A binder for this site has a mixed chemical problem to solve. The target, a DUF7700 domain-containing protein from Myxococcia, offers greasy side chains interspersed with acidic ones, across helices, strands and loops. Covering the greasy parts releases water, but burying a charge without a partner costs energy. The starting binder is a three-helix miniprotein of 68 residues. Nothing here is measured: the structures are predictions, and every binding outcome is inferred from them.

Target sequence: MAETVYTVAPIPPDPEHTTYVDAGSVSFGIEYRLLDDAQLAANYQGADMDEIRGALQDKQVQEVEDNGISIHVIAKVDGHEYLRFDCFENGPHYHYIEPSGEKQTIVDYDEGALGDMVEWTIDQLRTRLAEMLERAGGATIAASLESARIEIGLTELAGLIDESRTRLAAERRRS

Starting binder: QRKKSRHELRRELVEQVEELERALDEAGDDEDDDDARLRRAMIKYVKFLLQNGVSLAYAEAIVNVIKQ

Folding the sequences together gives this model.
Amino acid sequence: MAETVYTVAPIPPDPEHTTYVDAGSVSFGIEYRLLDDAQLAANYQGADMDEIRGALQDKQVQEVEDNGISIHVIAKVDGHEYLRFDCFENGPHYHYIEPSGEKQTIVDYDEGALGDMVEWTIDQLRTRLAEMLERAGGATIAASLESARIEIGLTELAGLIDESRTRLAAERRRS
Amino acid sequence: QRKKSRHELRRELVEQVEELERALDEAGDDEDDDDARLRRAMIKYVKFLLQNGVSLAYAEAIVNVIKQ
């Protein structure tokens, strides 16, 4: 999978839409996201946003919608989000986010090669969490992981994901 | 036209945004140039979108507007 490096951190998790699971030295977060033009404008918070949207409408730029879940890995000791897995329908990808806040790496996810991203993410967190944390600059966090606490946390996380997928499927049928 | 991979498109968009920003910086600031101000605003917005993993097709469409 191919990677792109940015010199800034991503937007933090939305606390109103994120549920956290205790996994020892880290917490796992699950966040439900709908990214459409209105949501993007609200999160941008730039004073010029109305003018930008007007210009895009004048040029007939197609409105966009992408949704899915984000899975977050946050270390308790520093409160920093080291890893984020954006399991989106149209643009699945994941992040390594360095604690300085000045560097992140985005990896585009290939569903054709790797299958369902949620299942892949749970497997990565079970088998490669320490390695991924080290890559994100969290070697001390990786050294502090407790396997039994990680497995309990992943079981709970998987359950929350299943509940949310069921709710979303029911909501889409009522639409 | 060969279909680009998501990675190729992301890298190209990042490079184009940086080039567009440099070009505006070299032209200097003119507070009364509404077109330049709007282009700078749109560049900032595209950077925000790319940093947050937004659909690359949407980001590409906006970059094309800036280039016009």

Swaps are always in the binder, and target residues are labelled as such. Each mutant is built on and compared with the working design, the best so far.

## Mutant 1

The swaps are R6P, R37T and V65M. R6 rests on target P92 and D108 and hydrogen-bonds to the Y109 backbone, R37 pairs with target E51, and V65 touches target K59.

The set is a predicted loss for binding. M65 adds target V61, but P6 keeps only target D108, and T37 has no steady partner. The lost polar links may be the cost, and proline can also strain a helix.

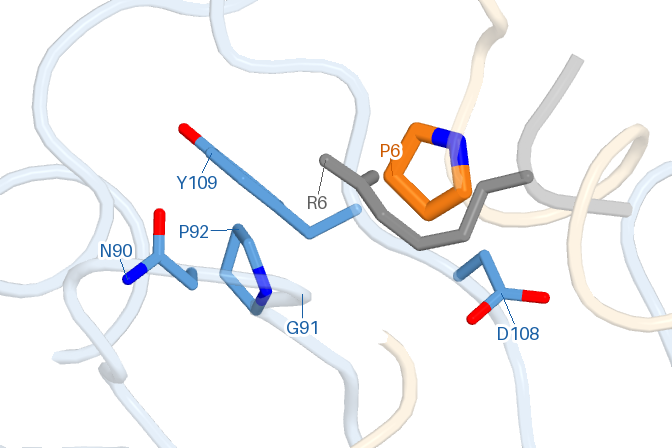
R6P beside target P92, D108 and Y109, with the old side chain gray, the new one orange and target residues blue. Only one of the repeated predictions is pictured each time, with dashes for its possible hydrogen bonds; the description keeps to bonds found in a majority of the models.

## Mutant 2

This mutant combines R10G, R37K, M42E and F48W. R10 touches target T4, hydrogen-bonds to Y6 and forms a salt bridge with D108. R37 pairs with target E51, M42 covers target I52 and L56, and F48 lies against target I11, N43 and Y44.

It is probably a weaker binder than the working design. W48 adds target L40, but G10 and K37 hold nothing steadily, and E42 leaves target L56. A bigger ring apparently cannot repay those losses.

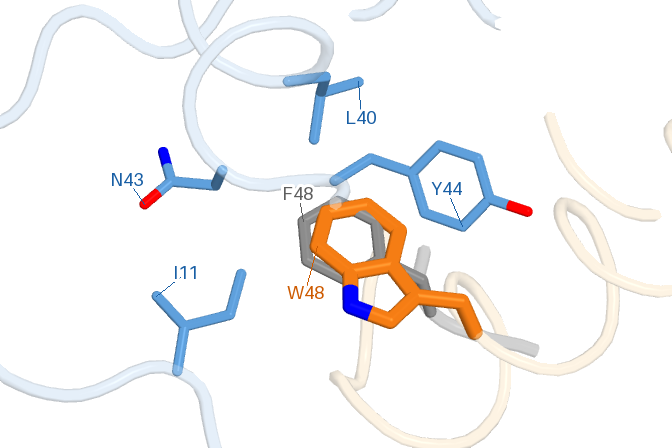
F48W with target I11, L40, N43 and Y44.

## Mutant 3

Next come L38Y, A41K, M42E and N52I. L38, A41 and M42 all touch target I52, while N52 hydrogen-bonds to the backbone of target I11.

Given these swaps, the model expects greatly diminished binding. It cannot place the binder reliably, so the explanation is only chemical inference: two charges arrive at a greasy patch, and an isoleucine side chain cannot hydrogen-bond.

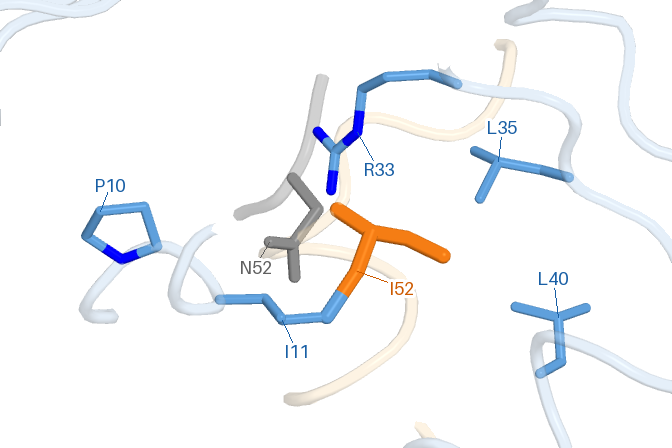
N52I near target P10, I11 and L35.

## Mutant 4

Here the swaps are L38M, N52A and Y58E. L38 touches target E51 and I52, and N52 holds target I11. Y58 hydrogen-bonds to target D37 and covers L40, V61 and V64.

Should the binder carry these, its predicted affinity falls sharply. No trustworthy arrangement emerges. Glutamate may be a poor neighbor for acidic target D37, and the N52 side chain is again missing.

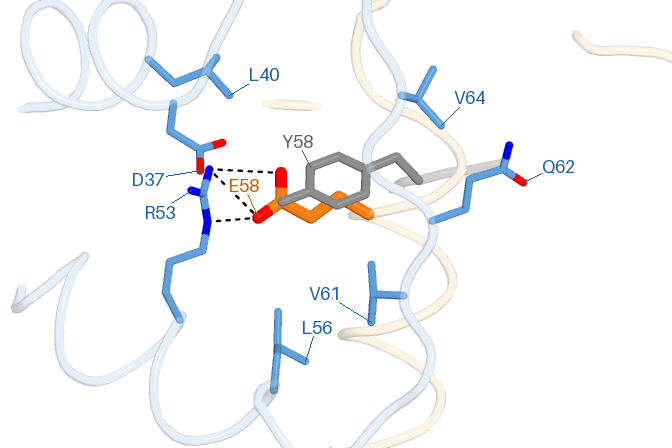
Y58E among target D37, L40, V61 and V64.

## Mutant 5

Y45I and L49Y move an aromatic ring one turn along the second helix. Y45 sits against target Y44, M49 and I52, and L49 against target L40.

Predicted affinity is lower than the working design's, and the docking is uncertain. Both positions stay largely hydrophobic, which suggests that shape matters as well as greasiness.

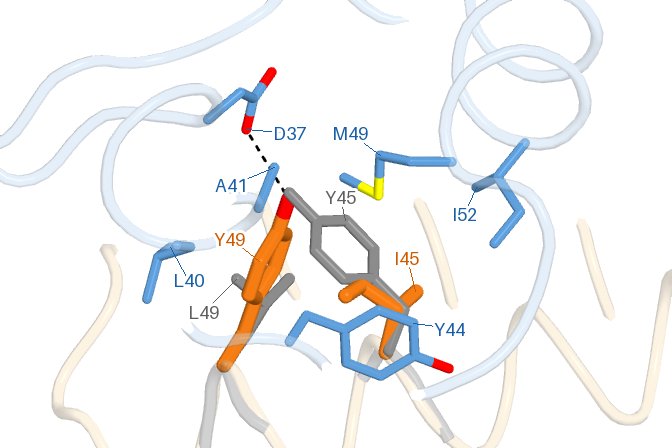
Y45I and L49Y near target L40, Y44, M49 and I52.

## Mutant 6

The swaps are M42W, F48I and G53N. M42 covers target I52 and L56, F48 meets target I11, N43 and Y44, and G53 grazes target G91 and H93.

Together they are a large predicted loss for binding, with no dependable model of the complex. Crowding at 42, the missing ring at 48 or a less pliable loop at 53 could each contribute.

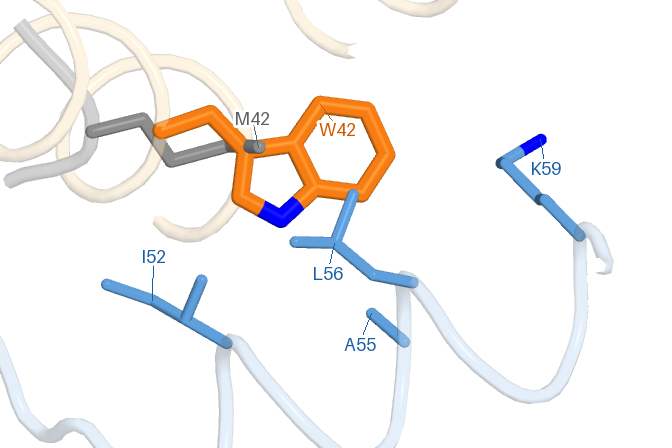
M42W beside target I52, A55, L56 and K59.

## Mutant 7

This mutant carries H7Q, R10Y, K44Y and F48I. H7 touches target A2 and E3, and R10 links target Y6 and D108. K44 brushes target Y44, which F48 lies against.

It is probably a far weaker binder, and its position is unresolved. Tyrosine cannot reproduce the R10 salt bridge, and F48 loses its ring again, though neither effect is isolated.

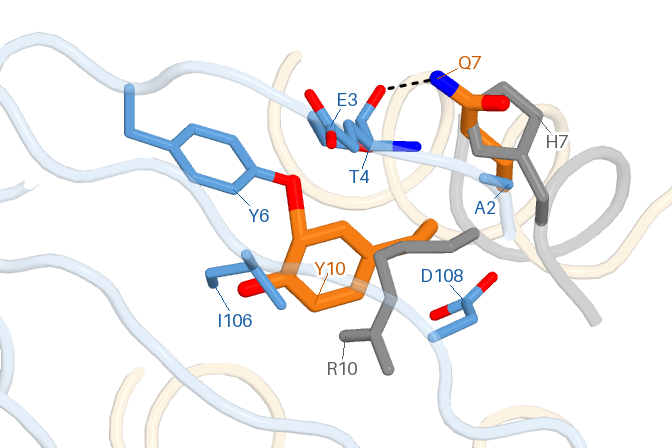
H7Q and R10Y near target E3, T4, Y6 and D108.

## Mutant 8

Now consider L49M, Q51R, G53K and A61Q. L49 touches target L40 and Q51 touches target V8. G53 only skims target G91 and H93, as A61 does target V61.

The model expects diminished binding, and the binder shifts. M49 keeps target L40, K53 reaches target I11, and Q61 hydrogen-bonds to the target Q62 backbone. However, R51 finds no steady partner and R6 lets go of target D108 and Y109. Longer side chains around the loop may push the binder out of register.

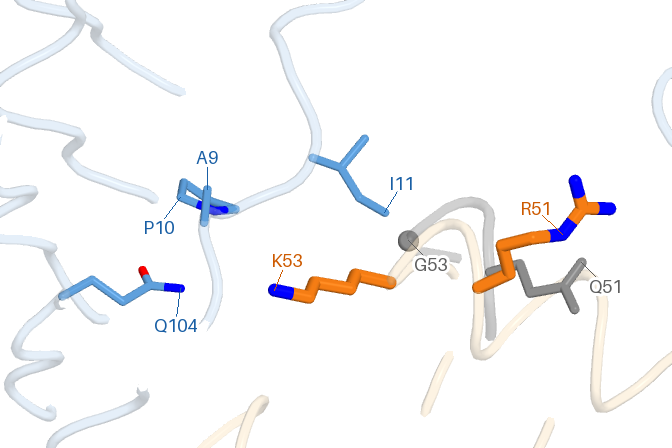
Q51R and G53K near target P10, I11 and Q104, with the old binder laid onto the new pose.

## Mutant 9

R10H and Y45N alter separate patches. R10 engages target T4, Y6 and D108, and Y45 engages target Y44, M49 and I52.

With both swaps, affinity is predicted to fall steeply, and no convincing complex forms. Histidine is shorter than arginine and mostly neutral, while asparagine is small and polar, so both patches plausibly suffer.

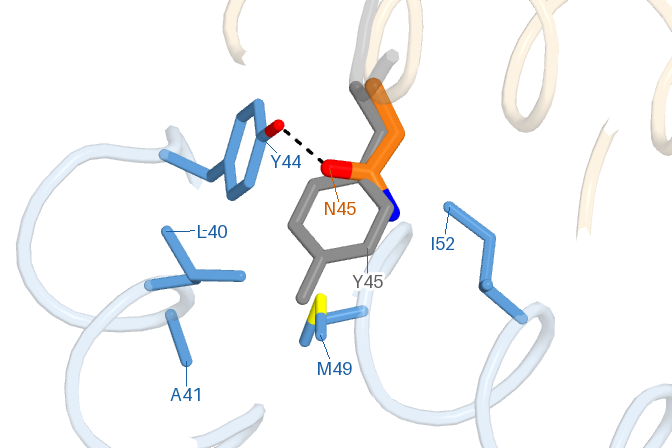
Y45N facing target Y44, M49 and I52.

## Mutant 10

H7R, R10A and Y45Q revisit those two positions and also replace the histidine touching target A2 and E3.

Computed affinity is much lower, with the binder's placement again in doubt. Alanine cannot reach target D108, and glutamine offers the greasy patch little. This fits mutant 9, but still does not separate position 10 from 45.

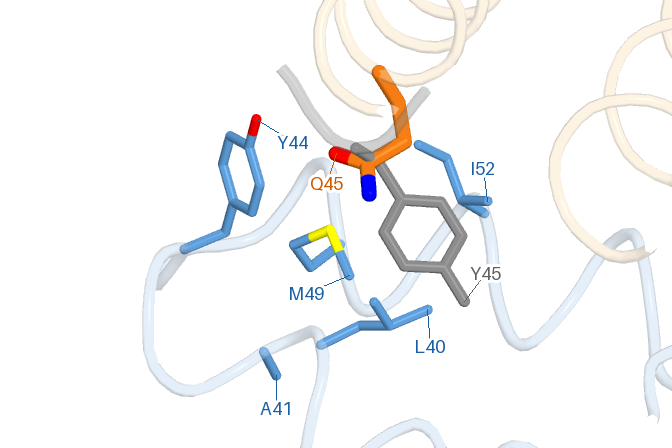
Y45Q facing target Y44, M49 and I52.

## Mutant 11

The swaps are V14I, L38R, F48T and V54L. V14 touches target Y6, L38 target E51 and I52, F48 target I11, N43 and Y44, and V54 target L40.

The combination is a predicted loss for binding. I14 keeps target Y6, R38 pairs with target E51, and L54 moves to target L35, D66 and F88. T48 hydrogen-bonds to target Y44 but leaves I11 and N43. The new polar links may not make up for lost hydrophobic cover.

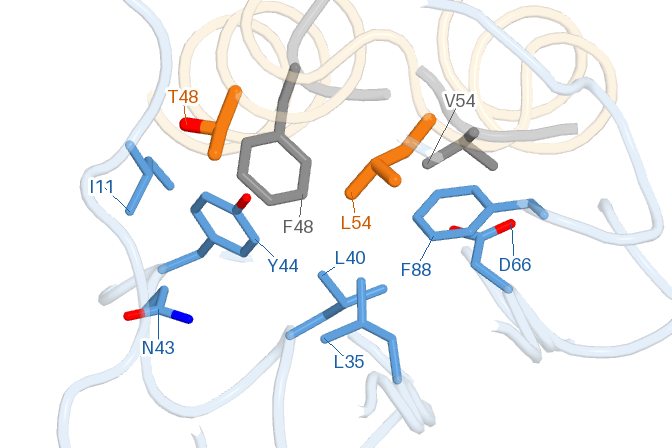
F48T and V54L with target L35, L40, Y44 and F88.

## Mutant 12

F48T returns, paired with L49F. The original phenylalanine spans target I11, N43 and Y44, and the leucine touches target L40.

This mutant is probably the weaker binder. T48 makes only glancing contact, while F49 stays on target L40 and V54 loses it. A ring next door does not seem to substitute for one at 48.

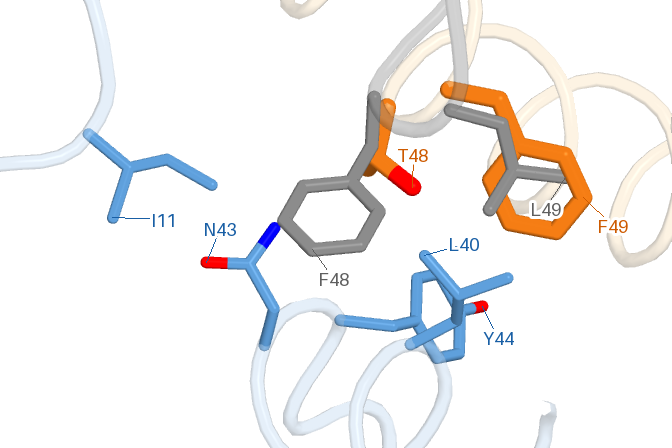
F48T and L49F with target I11, L40, N43 and Y44.

## Mutant 13

The swaps are R11H and Q51S. R11 has no steady target partner, and Q51 touches target V8.

The model expects improved binding, and this becomes the working design. H11 only brushes target T4. S51 settles on target Y6, its backbone hydrogen-bonding to target Q104, and N52 gains target P10. A small residue at 51 may let the helix end sit closer, which also fits arginine's showing in mutant 8, though R11H could contribute.

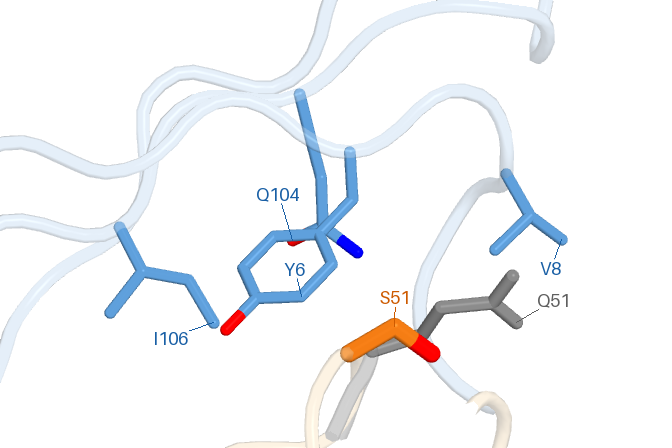
Q51S with target Y6, V8, Q104 and I106.

## Mutant 14

This mutant adds K44R, V54I, A61R and I62V. K44 grazes target Y44, while V54, A61 and I62 touch target L40, V61 and L56 respectively.

With these swaps, predicted affinity rises, and all four are carried forward. R44 forms a salt bridge with target D48, and I54 covers target L35 as well as L40. R61 hydrogen-bonds to the backbone of target Q62 and E63, and V62 keeps target L56. The gain probably comes from adding polar links while preserving hydrophobic packing, but no swap can be credited alone.

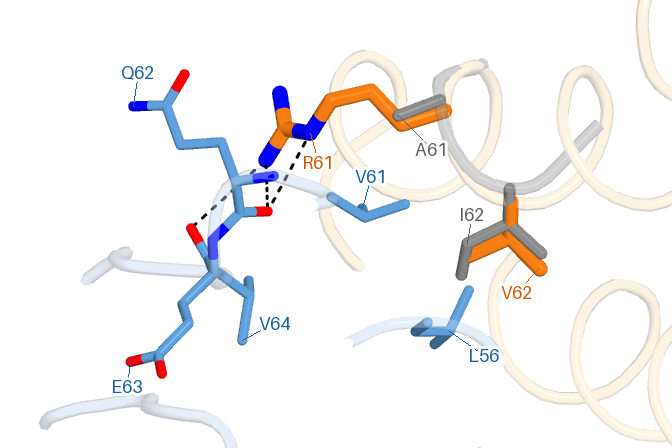
A61R and I62V with target L56, V61, Q62 and E63.

## Mutant 15

Next are Y45F, F48Y, S55Y and Q68S. Y45 lies on target Y44, M49 and I52, and F48 on target N43 and Y44. S55 skims target V64, and Q68 hydrogen-bonds to target K59.

Predicted affinity is far lower, and the model finds no reliable placement. A buried hydroxyl at 48 or bulk at 55 might interfere, but there are no contacts to settle it.

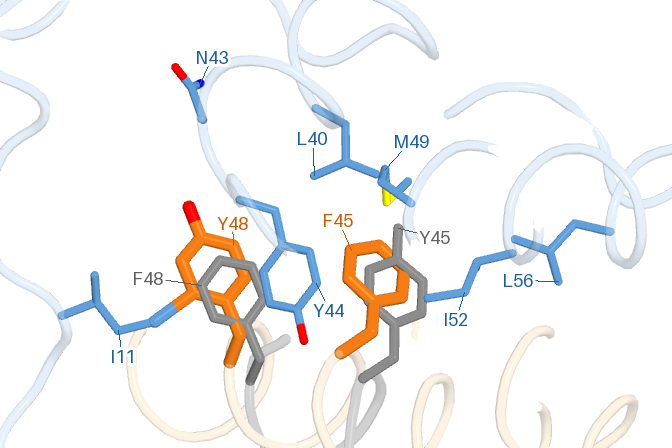
Y45F and F48Y near target L40, N43, Y44 and I52.

## Mutant 16

Y45F appears again, with H7Y and V14D. Y45 has the same partners, H7 touches target M1, A2 and E3 and hydrogen-bonds to the M1 backbone, and V14 rests on target Y6.

The set is a predicted gain for binding and becomes the working design. Y7 keeps target A2 and E3, D14 hydrogen-bonds to target Y6, and F45 adds target L40. Position 45 seems to need the ring but not the hydroxyl, so mutant 15's trouble probably involves its other swaps.

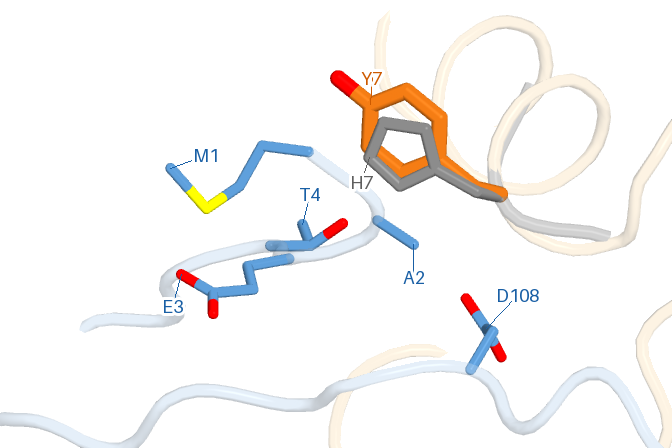
H7Y beside target M1, A2 and E3.

## Mutant 17

The swaps are R44S, L49R and Y58F. R44 pairs with target D48, L49 touches target L40, and Y58 covers target L40, E63 and V64.

This is probably a much weaker binder. S44 loses the salt bridge, R49 scarcely reaches target L40, and F58 moves toward target L56, V61 and Q62, keeping E63. F45 also loses target L40, so uncovering that leucine is a likely cost.

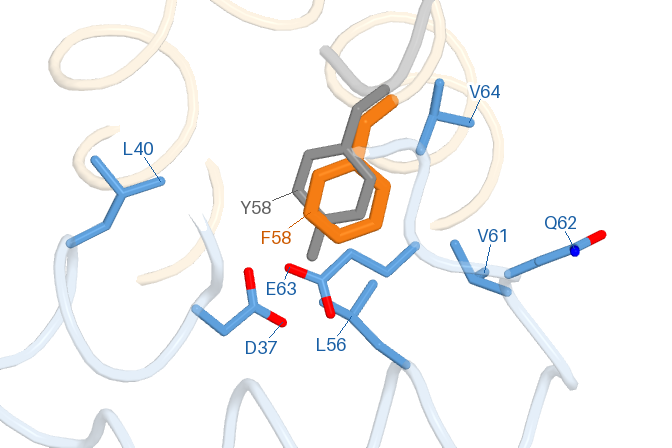
Y58F among target L40, L56, V61, E63 and V64.

## Mutant 18

This mutant carries R6I and I54K. R6 rests on target P92 and D108, hydrogen-bonds to the N90 and Y109 backbones, and pairs with E111. I54 covers target L35 and L40.

The model expects greatly diminished binding. I6 touches target G91 and D108 but makes no polar links. K54 keeps target L40, loses L35 and brings positive charge near target R33. Lost bonds and charge repulsion probably both count.

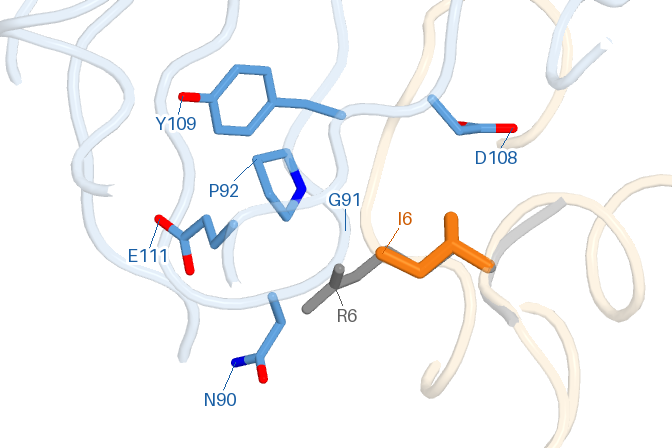
R6I with target N90, G91, D108, Y109 and E111.

## What the target wants

The best design overall is mutant 16, which includes the swaps of mutants 13 and 14. It is predicted to bind far better than the start, with a confidently modelled interface.

Final binder: QRKKSRYELRHELDEQVEELERALDEAGDDEDDDDARLRRAMIRFVKFLLSNGISLAYAERVVNVIKQ

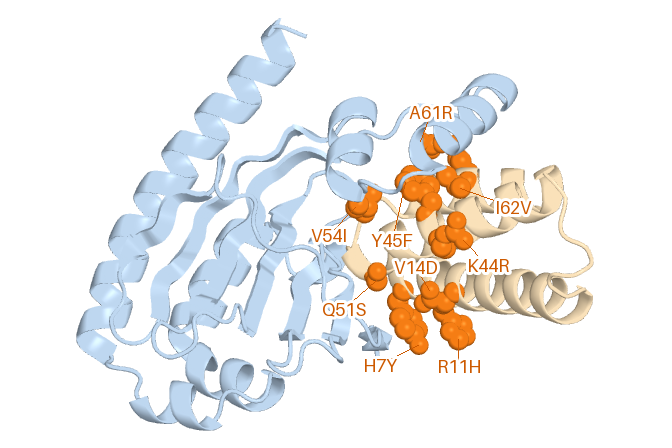
The final complex, with the target pale blue, the binder pale orange and side chains that differ from the start as orange spheres.

Because swaps come in groups, the lessons are patterns. The predictions favor a hydrophobic center: phenylalanines at binder 45 and 48 around target Y44, L49, I54 and Y58 over target L40, and M42 and V62 against target L56.

Around that center, they favor binder arginines at 6 and 10 for target E111 and D108, at 37 and 44 for target E51 and D48, and at 61 for the target Q62 backbone. Near target Y6 and I11 they favor compact polar side chains, namely binder D14, S51 and N52.

They argue against losing the ring at binder 45, replacing F48, R6 or R10, crowding positions 51 and 53, and putting charge at 42, 49, 54 or 58, where the binder covers greasy target surface.